An antibody Fv against a DUF4314 domain protein

A methionine on a helix stands out in this binding site, with a cluster of the starting antibody's hydrophobic side chains gathered around it. It belongs to the target, a DUF4314 domain-containing protein from the Vibrio harveyi group, and the sequence used may be one domain of that protein. All structures and binding outcomes described here come from computation, and none has been measured.

Target sequence: MKIEGMPSQFKVNMVKNSFPEGTRIEMLSMQNDPDPIPTGTKGTVKSVDDMGTLLMSWDNGRTLGVCVLEGDEVKII

Starting Fv: VH: EVQLQQSGPELVQPGASVKISCKTSGYNFTSYKLHWVKQSHGKSLEWIGGILPSNGQTSYKQSFKDKATLTVDKSSSTAYMELNSLTSEDSAVYYCATNLHGYWGQGTLVTVSA VL: DILLTQSPAILSVSPGERVSFSCRASQSVLLFMHWFQQRINGSPRLLIEYIMFSASGIPSRFSGSGSGTDFTLTINSVESEDIADYYCQQSLYGRYTFGSGTKLEIK

Computed backbone of the complex, before any changes:
Amino acid sequence: MKIEGMPSQFKVNMVKNSFPEGTRIEMLSMQNDPDPIPTGTKGTVKSVDDMGTLLMSWDNGRTLGVCVLEGDEVKII
Amino acid sequence: EVQLQQSGPELVQPGASVKISCKTSGYNFTSYKLHWVKQSHGKSLEWIGGILPSNGQTSYKQSFKDKATLTVDKSSSTAYMELNSLTSEDSAVYYCATNLHGYWGQGTLVTVSA
Amino acid sequence: DILLTQSPAILSVSPGERVSFSCRASQSVLLFMHWFQQRINGSPRLLIEYIMFSASGIPSRFSGSGSGTDFTLTINSVESEDIADYYCQQSLYGRYTFGSGTKLEIK
């Protein structure tokens, strides 16, 4: 029998609460991506999806998402 | 099963350098940042820095920027930390850990003789 | 750097008692607060990640709570195997810090 801890949806909701739509962020470190968003790039959080990914509108025109639960590091500005 | 196996204890003289290894297995080495932590005098845990194995990008606590050098060898899934110019204040147990959420090595005792 | 202040430095309790460990951050760490146990001669062991989520294999007697700057680790019924040092650790913005630790003693 699998022991149920806190559901992953609840952890995703904590990400949503920390990064609400409109939050301005700066990229610090994006891991394991062949074309990462460069450190220092600024953008706006559009939403957080069901996997906890920050869906982004970056100021350079890109939209690549941020996975804060997988080690991507950003700064709220 | 995730394992982080560190190299054995080191007894070194002041002014020397030491290189500690952390061999990983049981997970995708490039998926997670690997961190190094110093524990001196029994109680304090102090973050030294981290390295992203996929591209070698490092970050350091400011006080360790001139003390520690982090590297990886992706082909062997092994991380390294080199400590230079050792003094008695560098005597400690040093841990490697996957990102903060999971797995720690057994620790490597470094003793710098007085 | 974000300072994590743990209090008290030592907790001394009887088996079966409820105990709480306090960690206060010098600024908000959002959800990026975690708790570790370290038994004598052992490596740190992750207990709680992201404020309140138990790591795999952690007994249900361990729980976490808090928000922003004030965080609590709780053991609802202390067992003798819980004798250890307990650390909070923040991971906000890629620059990590640990609290100074709280030692748990069993009377």

Numbering is sequential along each chain and follows no antibody scheme. Binder residues are marked VH or VL, and all others belong to the target.

The methionine is target M14, and VL L31, I51, M52 and F53 all pack against it. Nearby, VL F32 rests on target F19 and V68, VL Y50 rests on L69, and the framework residue VL E49 forms a salt bridge with K11. The rest of the site is mostly strands and loops. There VL Y93 lies against target L28, V74 and K75 and hydrogen-bonds to the backbone of I76, while VH K33 makes a backbone hydrogen bond to Q31 and a salt bridge with E73. Each candidate is built from and compared with the reference, the best design up to that point.

1. VH G102R, in CDR-H3, is predicted to be helpful. Neither the glycine nor the arginine holds a steady contact with the target, and the differences appear elsewhere. VL L30 gains packing on target S18, VL Y93 trades packing on L28 for I76, and VL M52 loses F10. Replacing glycine restricts the backbone, so the loop may settle differently, but the contacts do not explain the gain. This candidate becomes the reference.

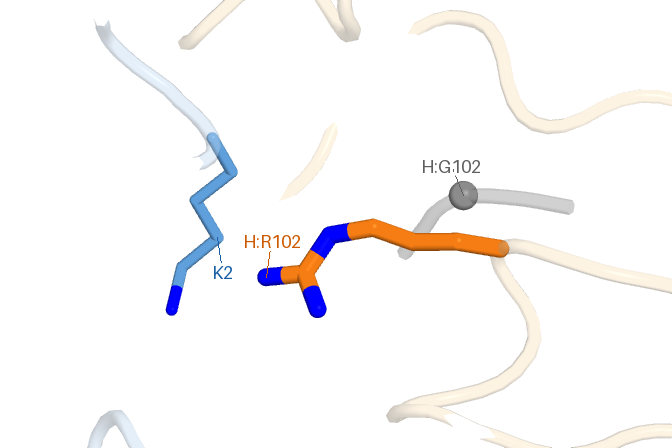
VH G102R near target K2, with the old side chain in gray, the new one in orange and target residues in blue. Here and below, any dashes link polar atoms that lie close in one sampled model; the description keeps to bonds found in a majority of the models.

2. The CDR-L2 pair VL I51V/F53V is predicted to be very harmful. VL V51 still packs on target M14, but where the phenylalanine at VL 53 covered F10, K11 and M14, valine reaches only K11. VL M52 also loses M14, and VL Y93 loses I76. The smaller side chains probably leave this hydrophobic face poorly covered. The lost ring is the more visible change, though neither mutation is tried alone. The reference stays.

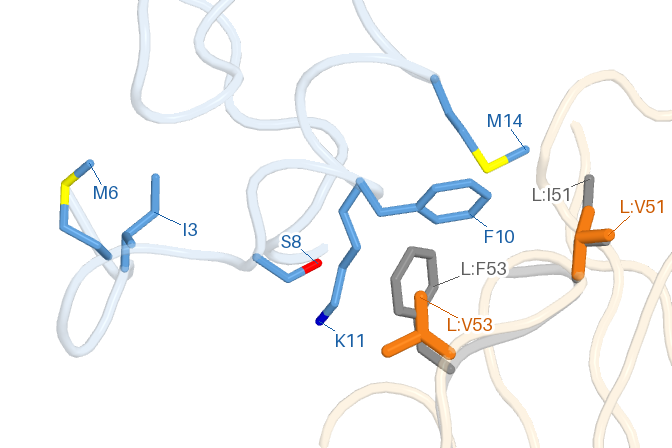
VL I51V/F53V with target I3, M6, S8, F10, K11 and M14.

3. For VH S31K/L100Q, the prediction is a helpful change. In CDR-H1, the serine hydrogen-bonded to target N32; the lysine does so too, packs against it and adds a backbone-to-backbone bond. In CDR-H3, the leucine packed on target E70, whereas glutamine packs on E70 and G71 and hydrogen-bonds to the backbone of L69. VH Y32 also gains packing and a hydrogen bond with N32, and VH N99 bonds to Q31, although VH Q57 loses its bond to the L28 backbone. Long polar side chains seem to suit these loops, but the credit cannot be divided. Both mutations enter the reference.

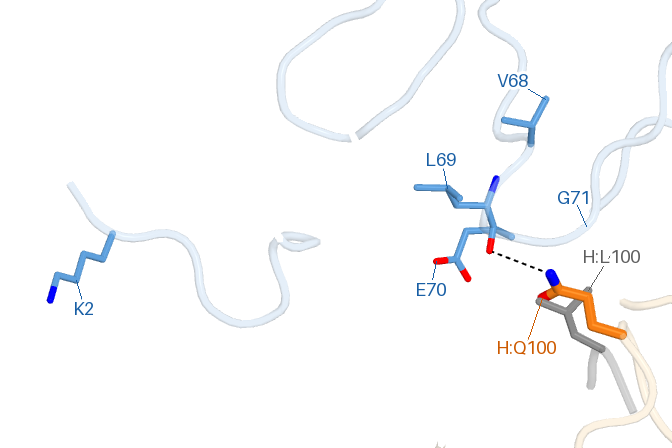
VH L100Q with target K2, V68, L69, E70 and G71.

4. VL I51F/Y96R is predicted to do great harm. In CDR-L2, phenylalanine packs on target M14 as isoleucine did. In CDR-L3, arginine turns the tyrosine's hydrogen bond with target E73 into a salt bridge. VL Y93 gains packing on V74, and VL L31 loses V15. These contacts hardly account for so large a loss. The ring may crowd the helix, or the arginine may sit poorly near VH K33, which already pairs with E73. Neither mutation is kept.

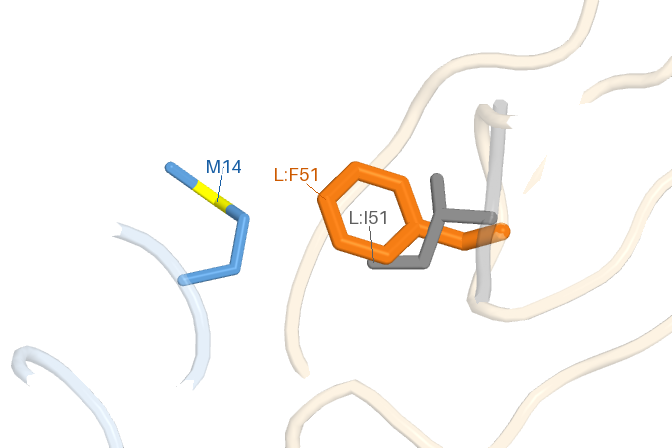
VL I51F with target M14.

5. On its own, VH Q100D is predicted to be harmful. The glutamine's bond to the target L69 backbone and its packing on E70 and G71 disappear, and aspartate makes no steady contact. The effect extends to CDR-H1, where VH K31 loses its backbone bond with target N32 and VH Y32 loses its hold on that residue. VL Y93 picks up L28 and V74. Aspartate is shorter, has no side-chain hydrogen to donate and brings negative charge near E70, all plausible reasons for the loss. The reference keeps glutamine.

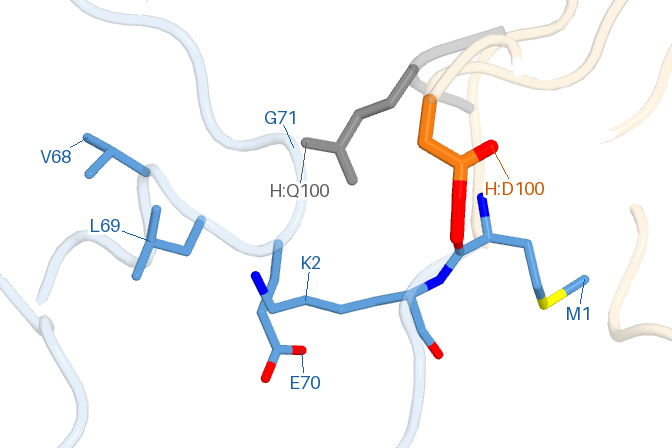
VH Q100D with target M1, K2, V68, L69, E70 and G71.

6. Combining VH Y32F with VL L31R is predicted to be severely harmful. The candidate cannot be placed reliably on the target, so only the old contacts are informative. VH Y32, in CDR-H1, packed on target N32 and hydrogen-bonded to it, and phenylalanine lacks its hydroxyl. VL L31, in CDR-L1, packed on target M14 and V15, a nonpolar spot where a charge would likely be costly. Either mutation could be responsible, and both are dropped.

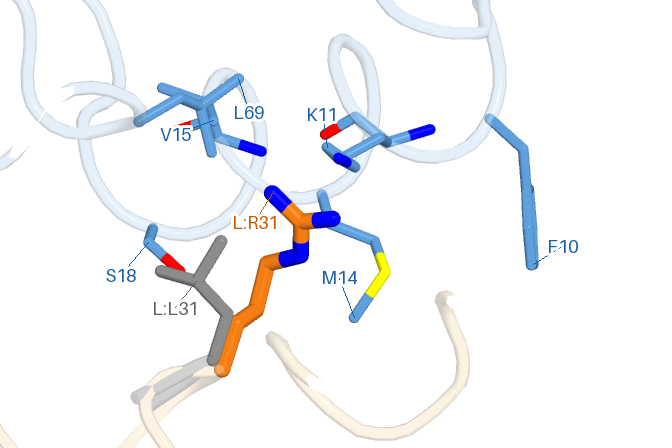
VL L31R, laid onto the earlier design's pose, with target F10, K11, M14, V15, S18 and L69.

7. VL M52S/Y93N comes out as harmless in the prediction, with no clear gain. The CDR-L2 methionine packed on target F10 in this reference, while serine only grazes M14. In CDR-L3, the tyrosine packed on target K75 and I76; asparagine keeps K75 and hydrogen-bonds to the I76 backbone. VH Q57 recovers its bond to the L28 backbone. Both mutations may matter little, or lost packing may offset the added bonds. The reference is unchanged.

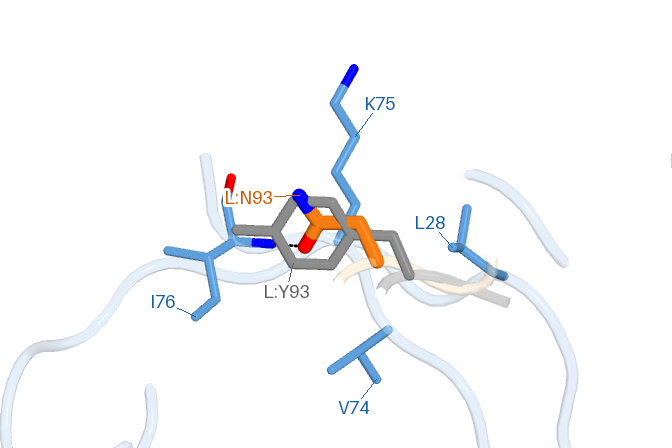
VL Y93N with target L28, V74, K75 and I76.

8. VL Y93N/R95Q, both in CDR-L3, is predicted to be helpful. Asparagine again keeps the packing on target K75 and exchanges packing on I76 for a bond to its backbone, and VH Q57 again bonds to the L28 backbone. A small amide is well suited to an exposed strand edge. VL 95 has no steady target contact as arginine or glutamine. The difference from candidate 7 could come from keeping VL M52, from removing the charge at VL 95, or from both. This pair is carried forward in the new reference.

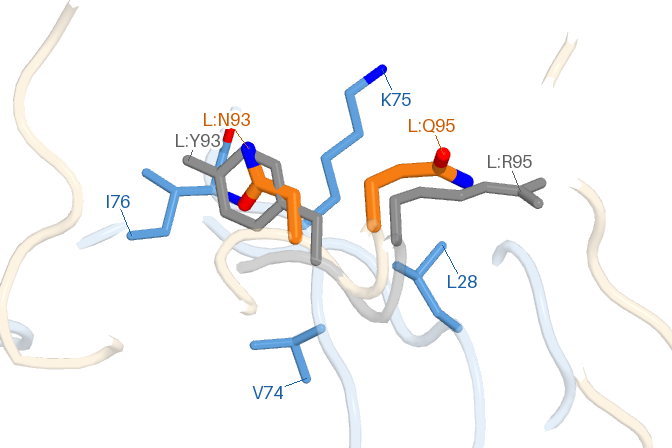
VL Y93N/R95Q with target L28, V74, K75 and I76.

9. VH S54G is predicted to be harmless. This CDR-H2 position makes no steady contact with the target before or after, which fits the lack of effect. With nothing gained, the reference retains serine.

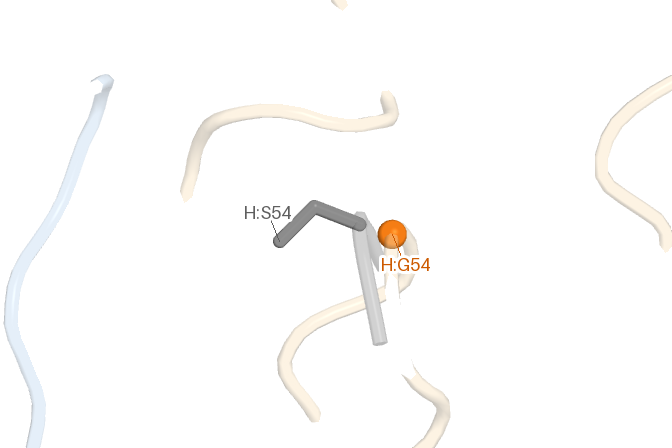
VH S54G, with no target residue close enough to be drawn.

10. The predicted effect of VH L52V/S91N's kind of paired change is neutral here, where L52V is in VH and S91N is in VL. The CDR-H2 leucine only brushed target S29, M30 and Q31, and valine brushes just S29. VL 91, in CDR-L3, has no steady contact in either form, and VL Y96 adds packing on target E73. Both positions appear peripheral, and neither mutation is adopted.

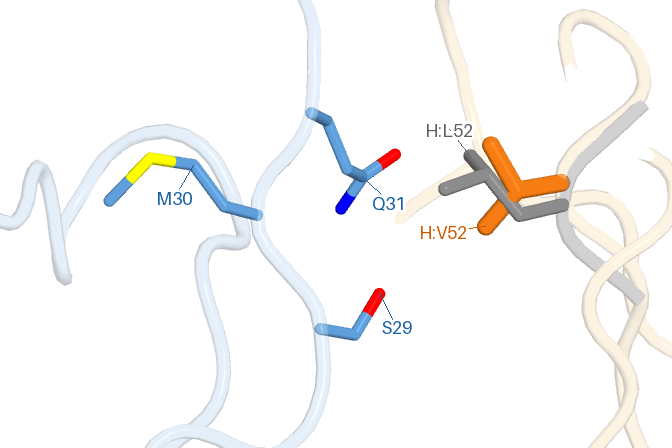
VH L52V with target S29, M30 and Q31.

11. VL M33L, in CDR-L1, is predicted to be neither helpful nor harmful. Neither side chain has a steady target contact, and the two are similar in size and hydrophobicity, so the loop probably changes little. The reference stands.

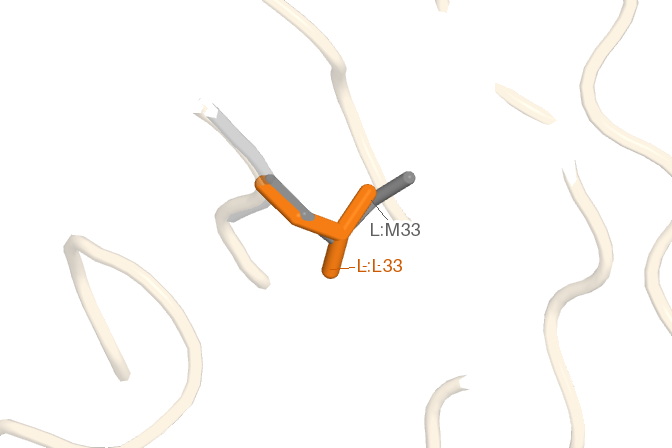
VL M33L, with no target residue close enough to be drawn.

12. With VL Y96H, the prediction is a harmless substitution. Histidine hydrogen-bonds to target E73 as tyrosine did, which suggests that either ring can supply a donor for this carboxylate. Tyrosine stays in the reference.

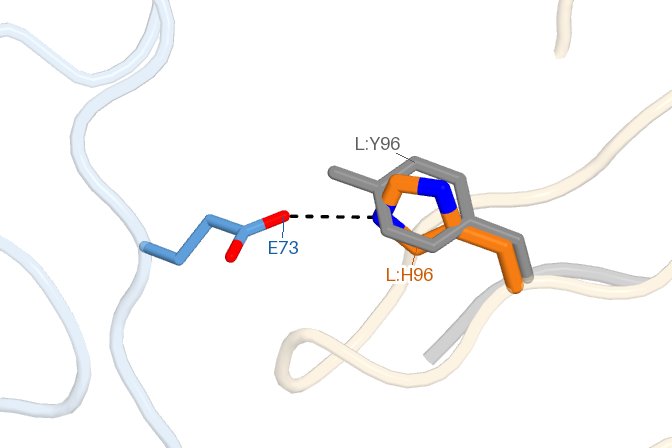
VL Y96H with target E73.

13. VL Y50V, in CDR-L2, is predicted to be harmless. The tyrosine hydrogen-bonded to the backbone of target V68 and packed on L69. Valine gives up both and packs on K11 and M14, while VL F32 gains packing on V68. The new packing may make up for what is lost. The reference does not change.

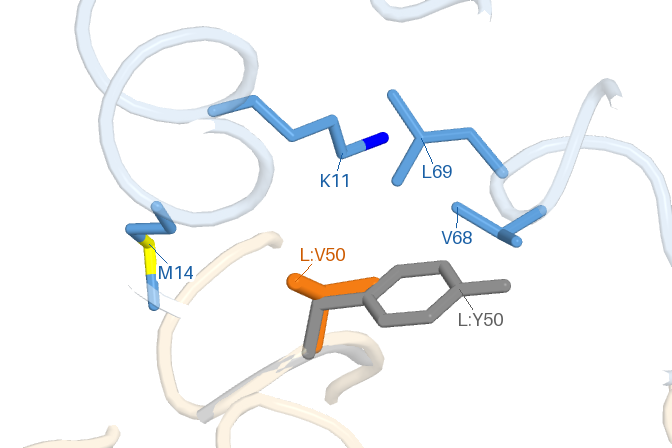
VL Y50V with target K11, M14, V68 and L69.

14. Together, VL L31F/Y50N are predicted to be harmful. The phenylalanine keeps the leucine's contacts with target M14 and V15 and extends to S18 and F19. The asparagine loses the tyrosine's bond to V68 and only skims M14 and L69, and the salt bridge between VL E49 and target K11 is gone. A short polar residue may leave this nonpolar patch underfilled, or the larger ring may displace its neighbours. Wider contact at one position does not ensure a better design, and the pair is set aside.

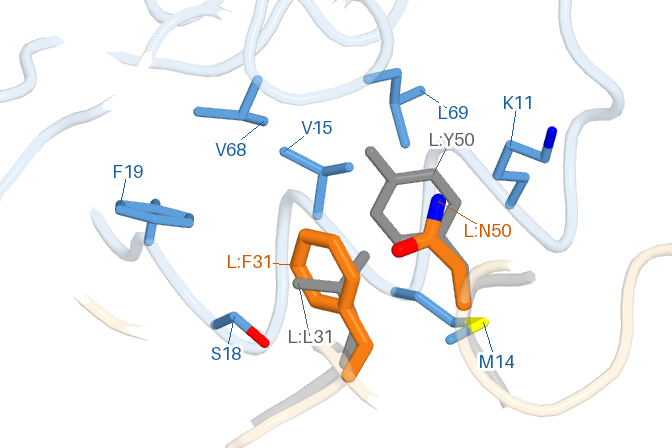
VL L31F/Y50N with target K11, M14, V15, S18, F19, V68 and L69.

15. VL Y50I/G94P is predicted to be strongly harmful. Isoleucine packs on target M14 in place of the tyrosine's contacts with V68 and L69. In CDR-L3, the glycine lay lightly against target L28, E73 and V74, and proline packs on L28. Its neighbour VL N93 loses both K75 and the bond to the I76 backbone. Since valine is tolerated at VL 50, the likelier cause is that proline forces the loop out of shape, though this is not tested separately. The reference is retained.

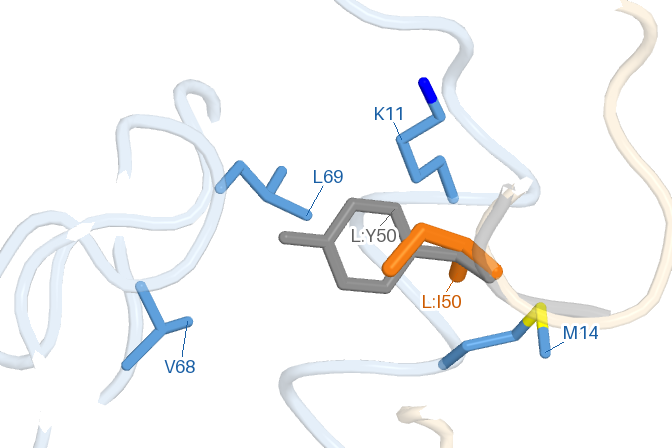
VL Y50I with target K11, M14, V68 and L69.

16. VL L30E, in CDR-L1, is predicted to be harmful. The leucine packed on target S18, and glutamate keeps that packing and adds a hydrogen bond. The contacts alone do not explain the loss. One possibility is that a bond to serine does not repay the cost of partly removing a carboxylate from water. Leucine is kept.

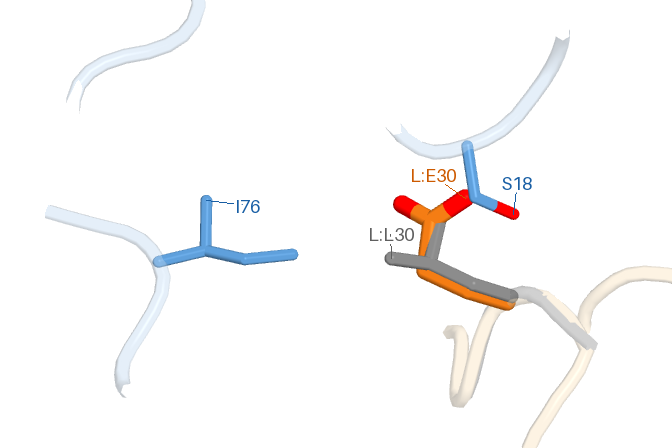
VL L30E with target S18 and I76.

The best design overall is candidate 8, which carries VH S31K/L100Q/G102R and VL Y93N/R95Q. It is predicted to bind far better than the starting Fv, and its interface is modelled with confidence.

Final Fv: VH: EVQLQQSGPELVQPGASVKISCKTSGYNFTKYKLHWVKQSHGKSLEWIGGILPSNGQTSYKQSFKDKATLTVDKSSSTAYMELNSLTSEDSAVYYCATNQHRYWGQGTLVTVSA VL: DILLTQSPAILSVSPGERVSFSCRASQSVLLFMHWFQQRINGSPRLLIEYIMFSASGIPSRFSGSGSGTDFTLTINSVESEDIADYYCQQSLNGQYTFGSGTKLEIK

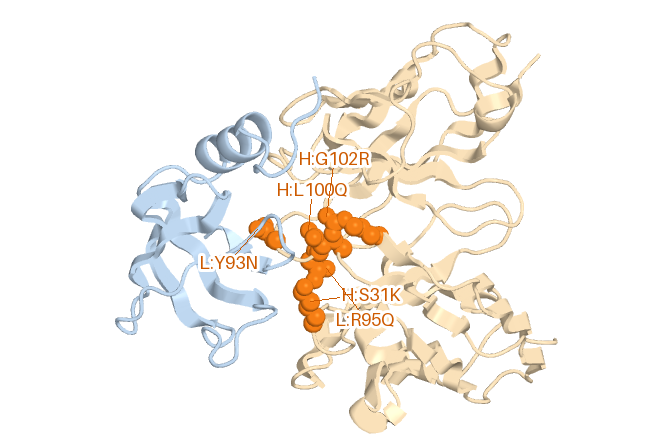
The whole final complex, with the target in pale blue, the binder in pale orange and the side chains that differ from the start as orange spheres.

On the target's helix, the predictions favor hydrophobic cover around F10, M14 and V15, supplied by VL L31, I51, M52 and F53. At the edges, VL L30 rests on target S18, VL F32 on F19, and VL E49 pairs with K11. VL 50 accepts tyrosine against target V68 and L69, or valine against the helix.

On the loops and strands, they favor polar residues that reach the target's backbone and side chains. VH K31 lies against target N32, VH Q100 against E70 and G71, and VH Q57 bonds to the L28 backbone and T39. VL N93 packs on K75 and bonds to the I76 backbone. Target E73 is met by VH K33 and by tyrosine or histidine at VL 96. Arginine at VH 102 is also favored, for reasons the contacts leave open.

The clearest things to avoid are aspartate at VH 100 and glutamate at VL 30, each predicted to be harmful alone. Paired mutations give less certain warnings against shrinking VL 51 and 53 together, resizing VL 51 alongside arginine at VL 96, putting a charge at VL 31, removing the hydroxyl of VH Y32, and placing asparagine at VL 50 or proline at VL 94. An added hydrogen bond or salt bridge is not by itself a sign of better predicted binding.